Designing a nanobody against a Gillisia HPt domain

A lone phenylalanine sits among aliphatic and polar side chains in a mostly helical site on the target, an HPt domain-containing protein from Gillisia. All structures and binding effects described here are computed, and none is measured.

Target sequence: MPELPTLDTIKEISSGDKKFEKRLVSIIKRELPLEIEQYNKDFEADSLKKVADIVHKLNHKINIFGLGEGSRKAVDFENELRSGSSEMKNEFDAILETMSRFLNTL

Starting nanobody: QVQLVESGGGLVQAGGSLRLSCAASGSGSTMLKKGWYRQAPGKERELVAAIIAWTRMLYYADSVKGRFTISRDNAKNTVYLQMNSLKPEDTAVYYCAALLKPKRQDYWGQGTQVTVSS

Predicted complex (target, then binder):
């Protein structure tokens, strides 16, 4: 079964406080598009070290959405980028799209 | 494999201050949340303050806003709770806790007693 993003981790972090939960979601709604934009800019500039740094930041959100397999792939992609290669880009982009689509339903 | 050790509790008069420390050690990696909980006798444990690791957001319960400040020293892997203007209703066992991964049990310290006398 393909893994699906959820709010379970956000609800766990917020400990039942709905205002806190909404603040966390609001932060993600603001940050994720900006991080994806930066990711695309750094990749277009062929700055693979900078891409690896932003992939590391994006992986926080991958984990927050409960995408465990996606997070393992993000770690592998980050390591690949720091070694000067980017063969996992299409796989990583699919994870970003999954998160963006989920975020739009919130 | 994360160990959390609290210190800094004690007896203090109302209006006084205490600073709690929580040192983390072990092979823990990424934490999602670090925070302080408290439990008074006969009451449920409640979240007092927290640092959300993947953002700069801090959380405070309404009952402690303006009086308590949570902070961290990443070099020492330590989280602090500065408690000012203490009230008798702040009397509780204070626990440091860390959430490492979703749906895993939080790691907890043994607790430190804070007693605020009138």
């Amino acid at each position: 079964m393909p893994e699906l993003p959820t709010l379970d981790t956000i609800k766990e972090i917020s400990s039942g406080d709905k205002k806190f939960e909404k603040r966390l979601v609001s932060i993600i709604k603001r940050e994720l598009p900006l991080e994806i934009e930066q990711y695309n800019k750094d990749f277009e500039a062929d700055s693979l070290k900078k891409v690896a740094d932003i992939v590391h930041k994006l992986n926080h959100k991958i984990n927050i959405f409960g995408l465990g397999e996606g997070s393992r792939k993000a770690v592998d992609f980050e390591n690949e980028l720091r070694s000067g290669s980017s063969e996992m880009k299409n796989e990583f982009d699919a994870i970003l799209e999954t998160m963006s689509r989920f975020l739009n339903t919130l | 494999q994360v160990q959390l050790v609290e210190s800094g509790g004690g007896l203090v008069q109302a209006g006084g201050s205490l600073r709690l420390s929580c040192a983390a050690s072990g092979s823990g990696s990424t934490m999602l949340k670090k925070g302080w909980y408290r439990q008074a006798p006969g009451k449920e444990r409640e979240l007092v303050a927290a640092i959300i690791a993947w953002t700069r957001m801090l959380y405070y319960a309404d009952s402690v806003k303006g009086r308590f400040t949570i902070s961290r020293d990443n070099a020492k892997n330590t989280v602090y709770l500065q408690m000012n203007s203490l009230k008798p209703e702040d009397t509780a066992v204070y626990y440091c806790a860390a959430l490492l991964k979703p749906k895993r049990q939080d790691y907890w310290g043994q607790g430190t007693q804070v007693t605020v006398s009138s």

Numbering is sequential along each chain, and residues belong to the binder unless assigned to the target. Initially, I52, W54 and M57 of CDR2 cover the hydrophobic surface around target F20 and L24, K33 of CDR1 hydrogen-bonds to target S15 and the I13 backbone, and CDR3 meets target D8, T9 and E12. Each variant is made from and compared with the parent, the best design so far.

1. Problem: Suppose K33->R and P102->L are present. Is the nanobody predicted to become a poorer binder? Solution: Yes, a poorer one. In the parent, K33 hydrogen-bonds to target I13 and S15, while P102 of CDR3 rests against target T9. The variant cannot be placed reliably, so its contacts offer no explanation. Neither change is kept.

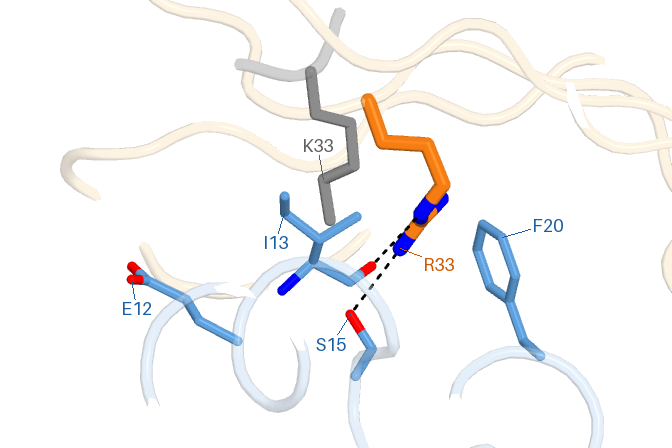
K33->R near target E12, I13, S15 and F20, with the old side chain gray, the new one orange and target residues blue. Only one of the repeated predictions is pictured each time, with dashes for its possible hydrogen bonds; the text goes by what most predictions agree on, which may be fewer bonds.

2. Problem: Can the variant with M31->I and W54->G out-bind the parent in the model? Solution: Yes, it can, and it becomes the parent. W54 lies against target L24, I28, H60 and I64, whereas G54 makes a backbone hydrogen bond to target K61. The R56 backbone also bonds to target E31, although K103 loses its bonds to target D8 and E12. Removing the bulky ring may let CDR2 settle closer. Position 31 in CDR1 has no steady contact in either form, but may still contribute.

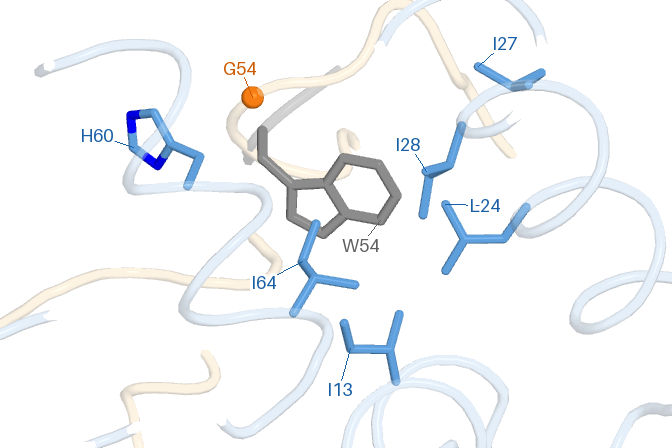
W54->G among target I13, L24, I27, I28, H60 and I64.

3. Problem: Choose one label for the predicted effect of K33->W with I52->F: beneficial, detrimental, or neutral. Solution: Strongly detrimental, so the parent stays. K33 donates a hydrogen bond to the target I13 backbone, and I52 nestles against target I13, F20 and L24. Two aromatic rings may crowd this area, though no dependable structure of the variant confirms it.

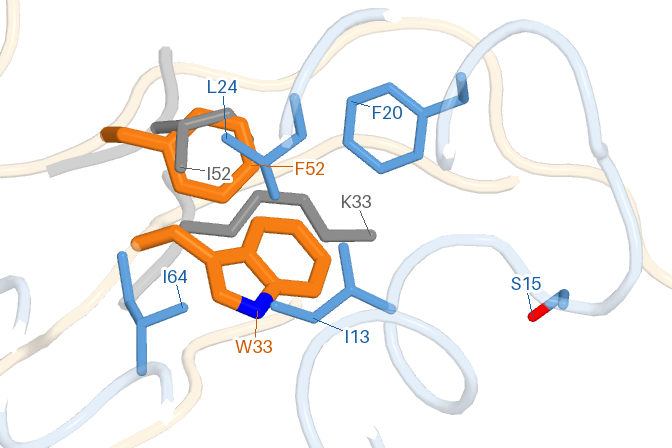
I52->F and K33->W beside target I13, S15, F20 and L24.

4. Problem: Is predicted binding lost with A53->G and K101->G? Solution: No, it is gained, and both changes carry forward. Position 53 in CDR2 only grazes target H60 and I64, before and after. In CDR3, G101 gives up the lysine's hydrogen bonds to target N63 and S71, while T30 of CDR1 now bonds to target N63 and touches target H60. Removing the lysine plausibly makes room for T30.

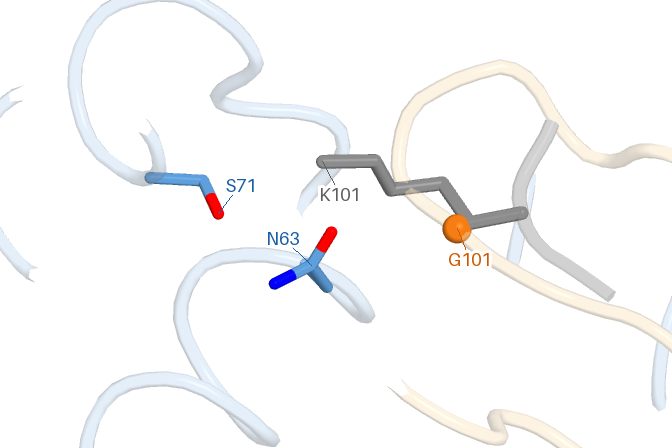
K101->G beside target N63 and S71.

5. Problem: Is S29->Y with L58->T a gain-of-affinity pair? Solution: Yes, predicted affinity improves, giving a new parent. Neither residue at CDR1 position 29 makes a lasting contact, and CDR2 position 58 keeps its backbone hydrogen bond to target R23. L99 gains contact with target I13 as P102 leaves target G68. These shifts do not clearly explain the gain.

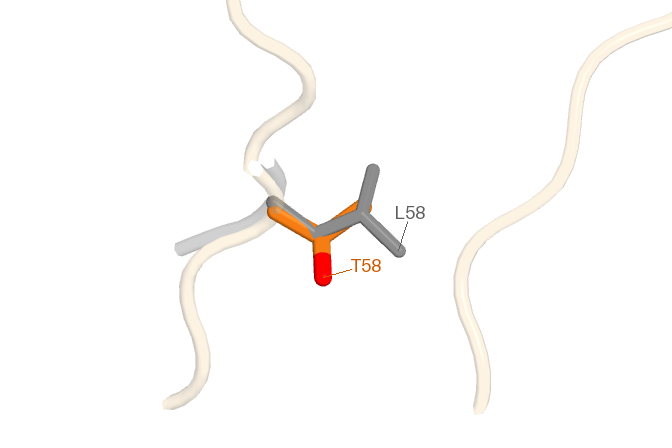
L58->T, with no target residue near enough to draw.

6. Problem: How do G53->I and T55->L look for binding? Solution: Poor; modelled binding deteriorates, and both are dropped. These CDR2 positions go from glancing contact to firmer packing, I53 on target H60 and L55 on target I27, I28 and I64. However, L32 leaves target T9 and I13, and the R56 backbone bond to target E31 breaks. The added bulk may displace neighbouring contacts.

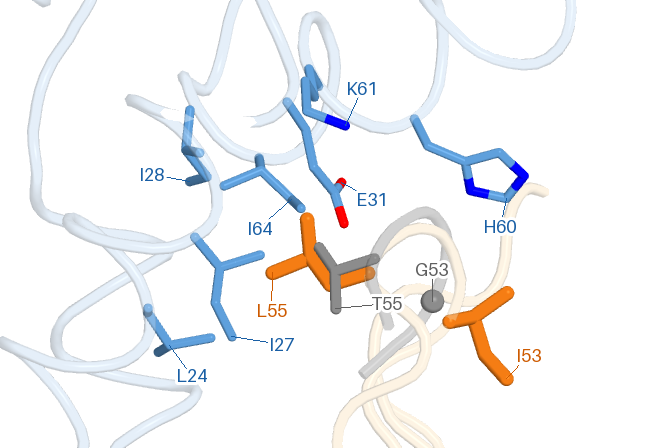
T55->L and G53->I facing target I27, I28, H60 and I64.

7. Problem: Suppose T30->G and L32->V are present in CDR1. Is a poorer binder expected? Solution: Yes, a far poorer one, so the parent stands. V32 reaches the same target residues as leucine: T9, I13, N63 and I64. G30, lacking threonine's hydroxyl and methyl groups, loses the hydrogen bond to target N63 and the packing on target H60. CDR2 backbone bonds to target E31 and R23 also vanish, suggesting that the disturbance spreads.

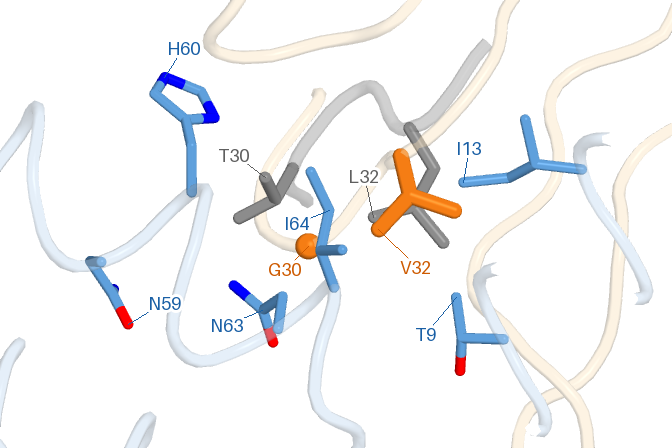
L32->V and T30->G near target T9, I13, H60, N63 and I64.

8. Problem: Can the variant with T30->G and K33->R out-bind the parent? Solution: No, it is predicted to fall far short and is discarded. The changes alter two CDR1 hydrogen-bonding groups, those serving target N63 and the target I13 backbone. Arginine keeps the charge but may not reproduce lysine's geometry. No trustworthy bound arrangement emerges to test that idea.

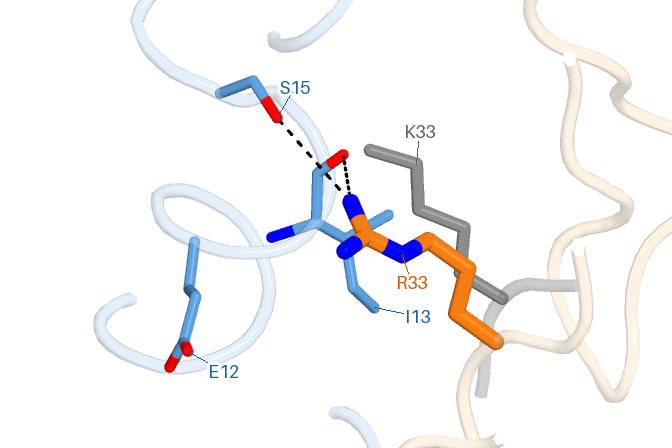
K33->R beside target E12, I13 and S15.

9. Problem: Choose one label for I31->S with G54->D: beneficial, detrimental, or neutral. Solution: Severely detrimental in the prediction, and neither is retained. The parent's I31 only brushes target H60, while the G54 backbone bonds to target K61. Aspartate might seem a good partner for that lysine, but a side chain may obstruct the backbone's approach. The variant's placement is too uncertain to tell.

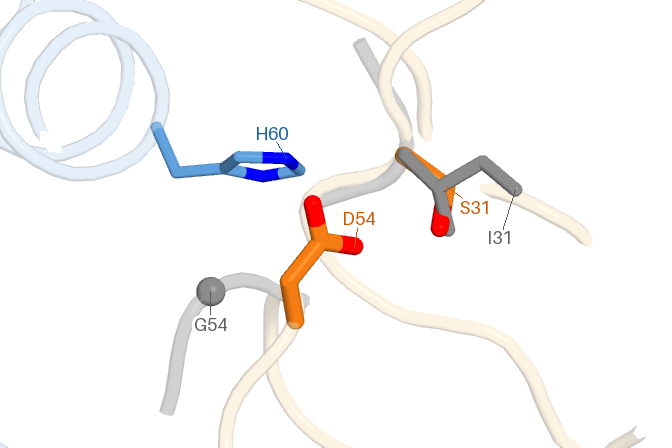
G54->D and I31->S near target H60, with the variant laid onto the parent's pose.

10. Problem: Is binding lost with L32->E and G53->P? Solution: Yes, computed binding declines, and the parent remains. E32 hydrogen-bonds to target H60 and N63 but abandons leucine's packing on target T9, I13 and I64. P53 stays marginal to the interface, and I52 loses target L24. The new polar bonds may not repay the cost of placing a charge beside hydrophobic residues.

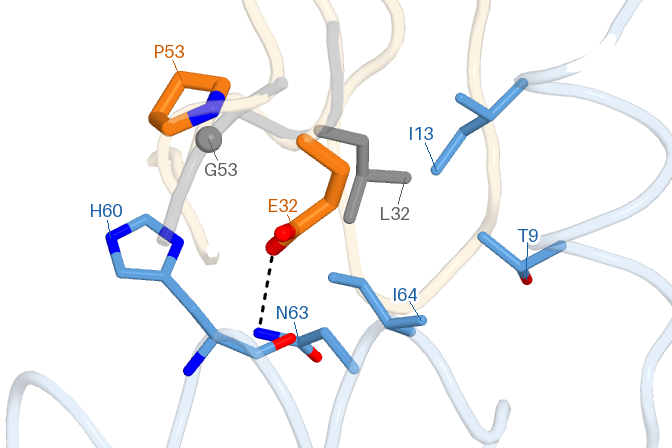
L32->E and G53->P among target T9, I13, H60, N63 and I64.

11. Problem: Is G54->N with T58->L a gain-of-affinity pair? Solution: No, it sharply reduces predicted affinity and is set aside. N54 touches target H60 and bonds to the target K57 backbone, in place of glycine's bond to target K61. L58 lacks threonine's backbone bond to target R23, and R56 loses its own to target E31. Leucine allowed the bond at 58 earlier, so a shift of the whole loop seems likely.

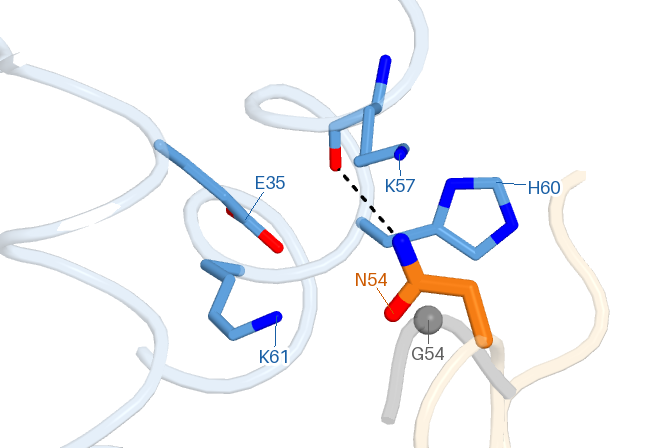
G54->N near target E35, K57, H60 and K61.

12. Problem: How do M57->D and G101->H look for binding? Solution: Very poor; predicted binding deteriorates greatly, and the parent is kept. M57 spreads over target F20, R23, L24 and I27, a largely nonpolar surface that probably disfavours aspartate. H101 also restores bulk where glycine skims target N63. Without a reliable model of the complex, both explanations are tentative.

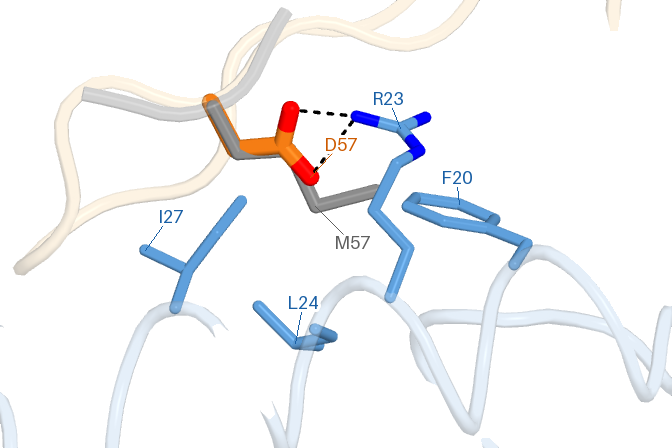
M57->D facing target F20, R23, L24 and I27.

13. Problem: Suppose G53->R and R56->S are present in CDR2. Does the model give a poorer binder? Solution: Yes, a poorer one, and neither change survives. S56 keeps the backbone bond to target E31 but replaces the salt bridge with a hydrogen bond. R53 leans on target H60, while T30 loses its packing on target H60 and N63. Lost charge pairing and crowding of CDR1 could each contribute.

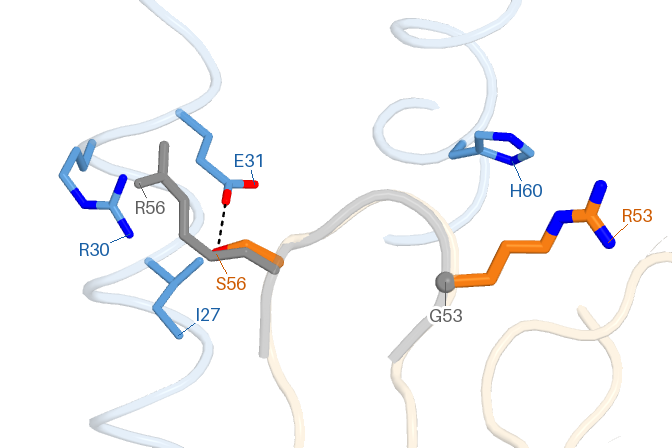
R56->S and G53->R near target I27, R30, E31 and H60.

14. Problem: Can the variant with I31->V and P102->L out-bind the parent? Solution: No, its computed binding falls far short, so the parent holds. V31, like isoleucine, scarcely reaches target H60. L102 settles on target G68, whereas proline only brushes target N63, but L32 and R104 both lose packing on target T9. CDR3 may be displaced, though the contacts hardly explain so large a drop.

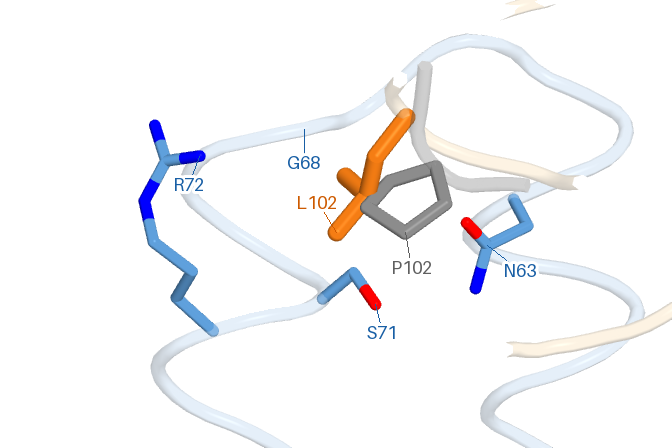
P102->L beside target N63, G68, S71 and R72.

15. Problem: Choose one label for R56->V with M57->D: beneficial, detrimental, or neutral. Solution: Detrimental to predicted binding, so both are rejected. V56 keeps the backbone bond to target E31 but cannot form the salt bridge. D57 gains a salt bridge to target R23 and still touches target I27, yet leaves target F20 and L24. The new ion pair apparently fails to cover these losses.

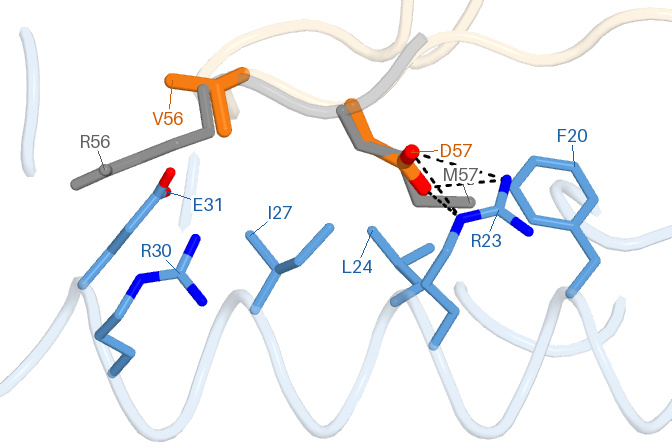
M57->D and R56->V along target F20, R23, L24, I27 and E31.

16. Problem: Is binding lost with G53->P and M57->A? Solution: No, a gain is predicted, and this variant becomes the parent. P53, like glycine, only grazes target H60 and I64, and A57 retains just target F20 among methionine's partners. K33 regains its bond to target S15, Y59 meets target D17 and P102 meets target G68, while L32 and L99 leave target I13. A stiffer loop with a smaller side chain at 57 may seat the nanobody more favourably.

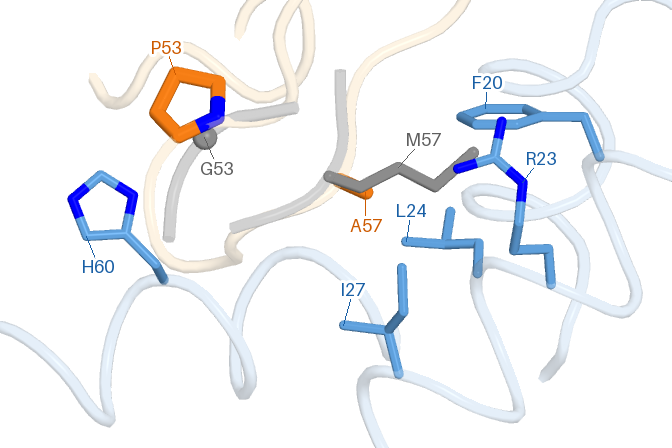
M57->A and G53->P near target F20, R23, L24, I27 and H60.

17. Problem: Is G54->S with R104->K a gain-of-affinity pair? Solution: No, it greatly reduces modelled affinity and is not adopted. S54 keeps the backbone bond to target K61 and adds contact with target H60, but R56 loses its backbone bond to target E31 and L32 leaves target I64. In CDR3, K104 preserves the salt bridge to target E12 but lacks arginine's hydrogen bond to target T9. Either modest change could be responsible.

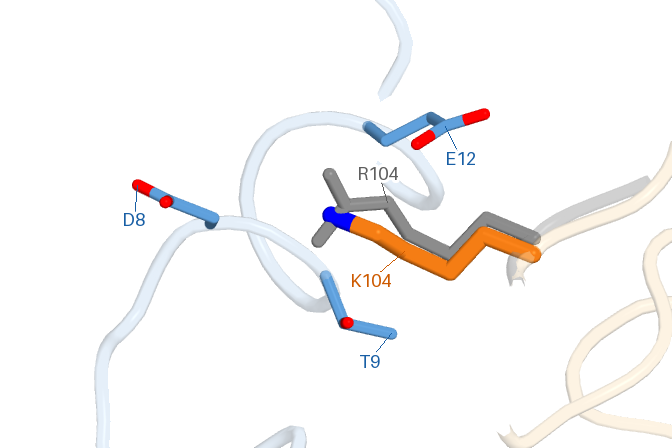
R104->K beside target D8, T9 and E12.

18. Problem: How do P53->G and T58->K look for binding? Solution: Unremarkable, with predicted binding about unchanged, so the parent stays. Position 53 remains at the fringe of target H60 and I64. K58 loses the backbone bond to target R23, and A57 slips off target F20. Unless the changes offset each other, neither these contacts nor the proline seems essential.

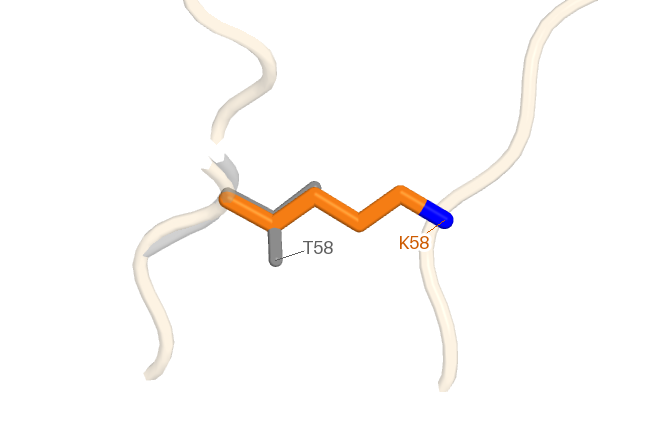
T58->K, with no target residue within drawing range.

19. Problem: Suppose L32->F and Y59->F are present. Is the nanobody expected to bind more poorly? Solution: Yes, and neither change is taken up. F32 adds target T9 and I13 to its contacts. In CDR2, F59 stays on target F20 but, without the hydroxyl, trades target D17 for target R23 and L24. Meanwhile I52 and A57 lose target F20, and K33 loses target S15. The extra packing seems to come at the expense of existing contacts.

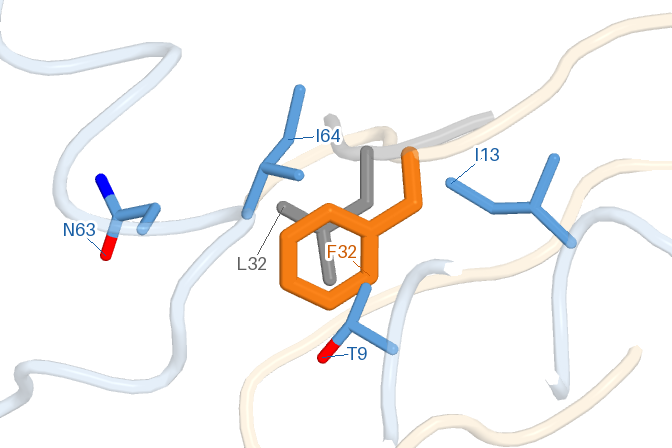
L32->F among target T9, I13, N63 and I64.

The best design is variant 16, which has a confidently modelled interface and is predicted to bind far better than the starting nanobody. It carries S29->Y, M31->I, A53->P, W54->G, M57->A, L58->T and K101->G.

Final sequence: QVQLVESGGGLVQAGGSLRLSCAASGSGYTILKKGWYRQAPGKERELVAAIIPGTRATYYADSVKGRFTISRDNAKNTVYLQMNSLKPEDTAVYYCAALLGPKRQDYWGQGTQVTVSS

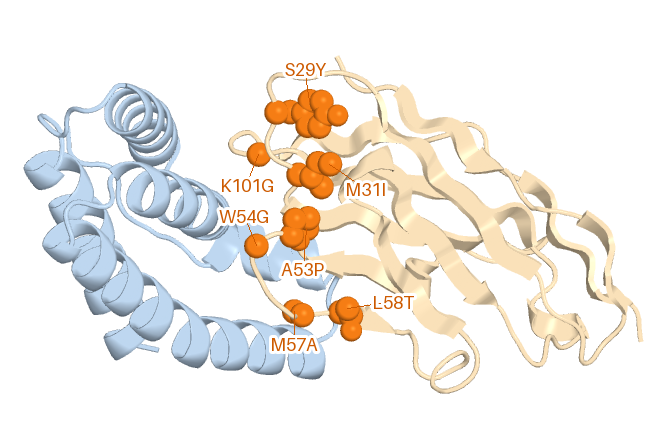
The final complex, with the target pale blue, the binder pale orange and side chains that differ from the start as orange spheres.

For this target, the predictions favor a close-fitting CDR2 whose backbone at 54, 56 and 58 hydrogen-bonds to target K61, E31 and R23, respectively, though the last bond appears dispensable. That fit goes with glycine at 54, glycine or proline at 53, and arginine at 56. Around target F20, they favor nonpolar packing from I52, a small A57 and the ring of Y59.

In CDR1, the favored side chains are threonine at 30 beside target N63, leucine at 32 against target N63 and I64, and lysine at 33 to bond with target I13 and S15. In CDR3, they are glycine at 101, proline at 102, and arginine at 104 to engage target T9 and E12.

The predictions argue against a side chain at 54, bulk at 53 and 55, acids at 32 or 57, leucine at 102, and replacing T30 or K33. Because every variant pairs two changes, these preferences are inferences. Their common theme is that added contact tends not to improve predicted binding when it unseats the hydrogen bonds and packing nearby.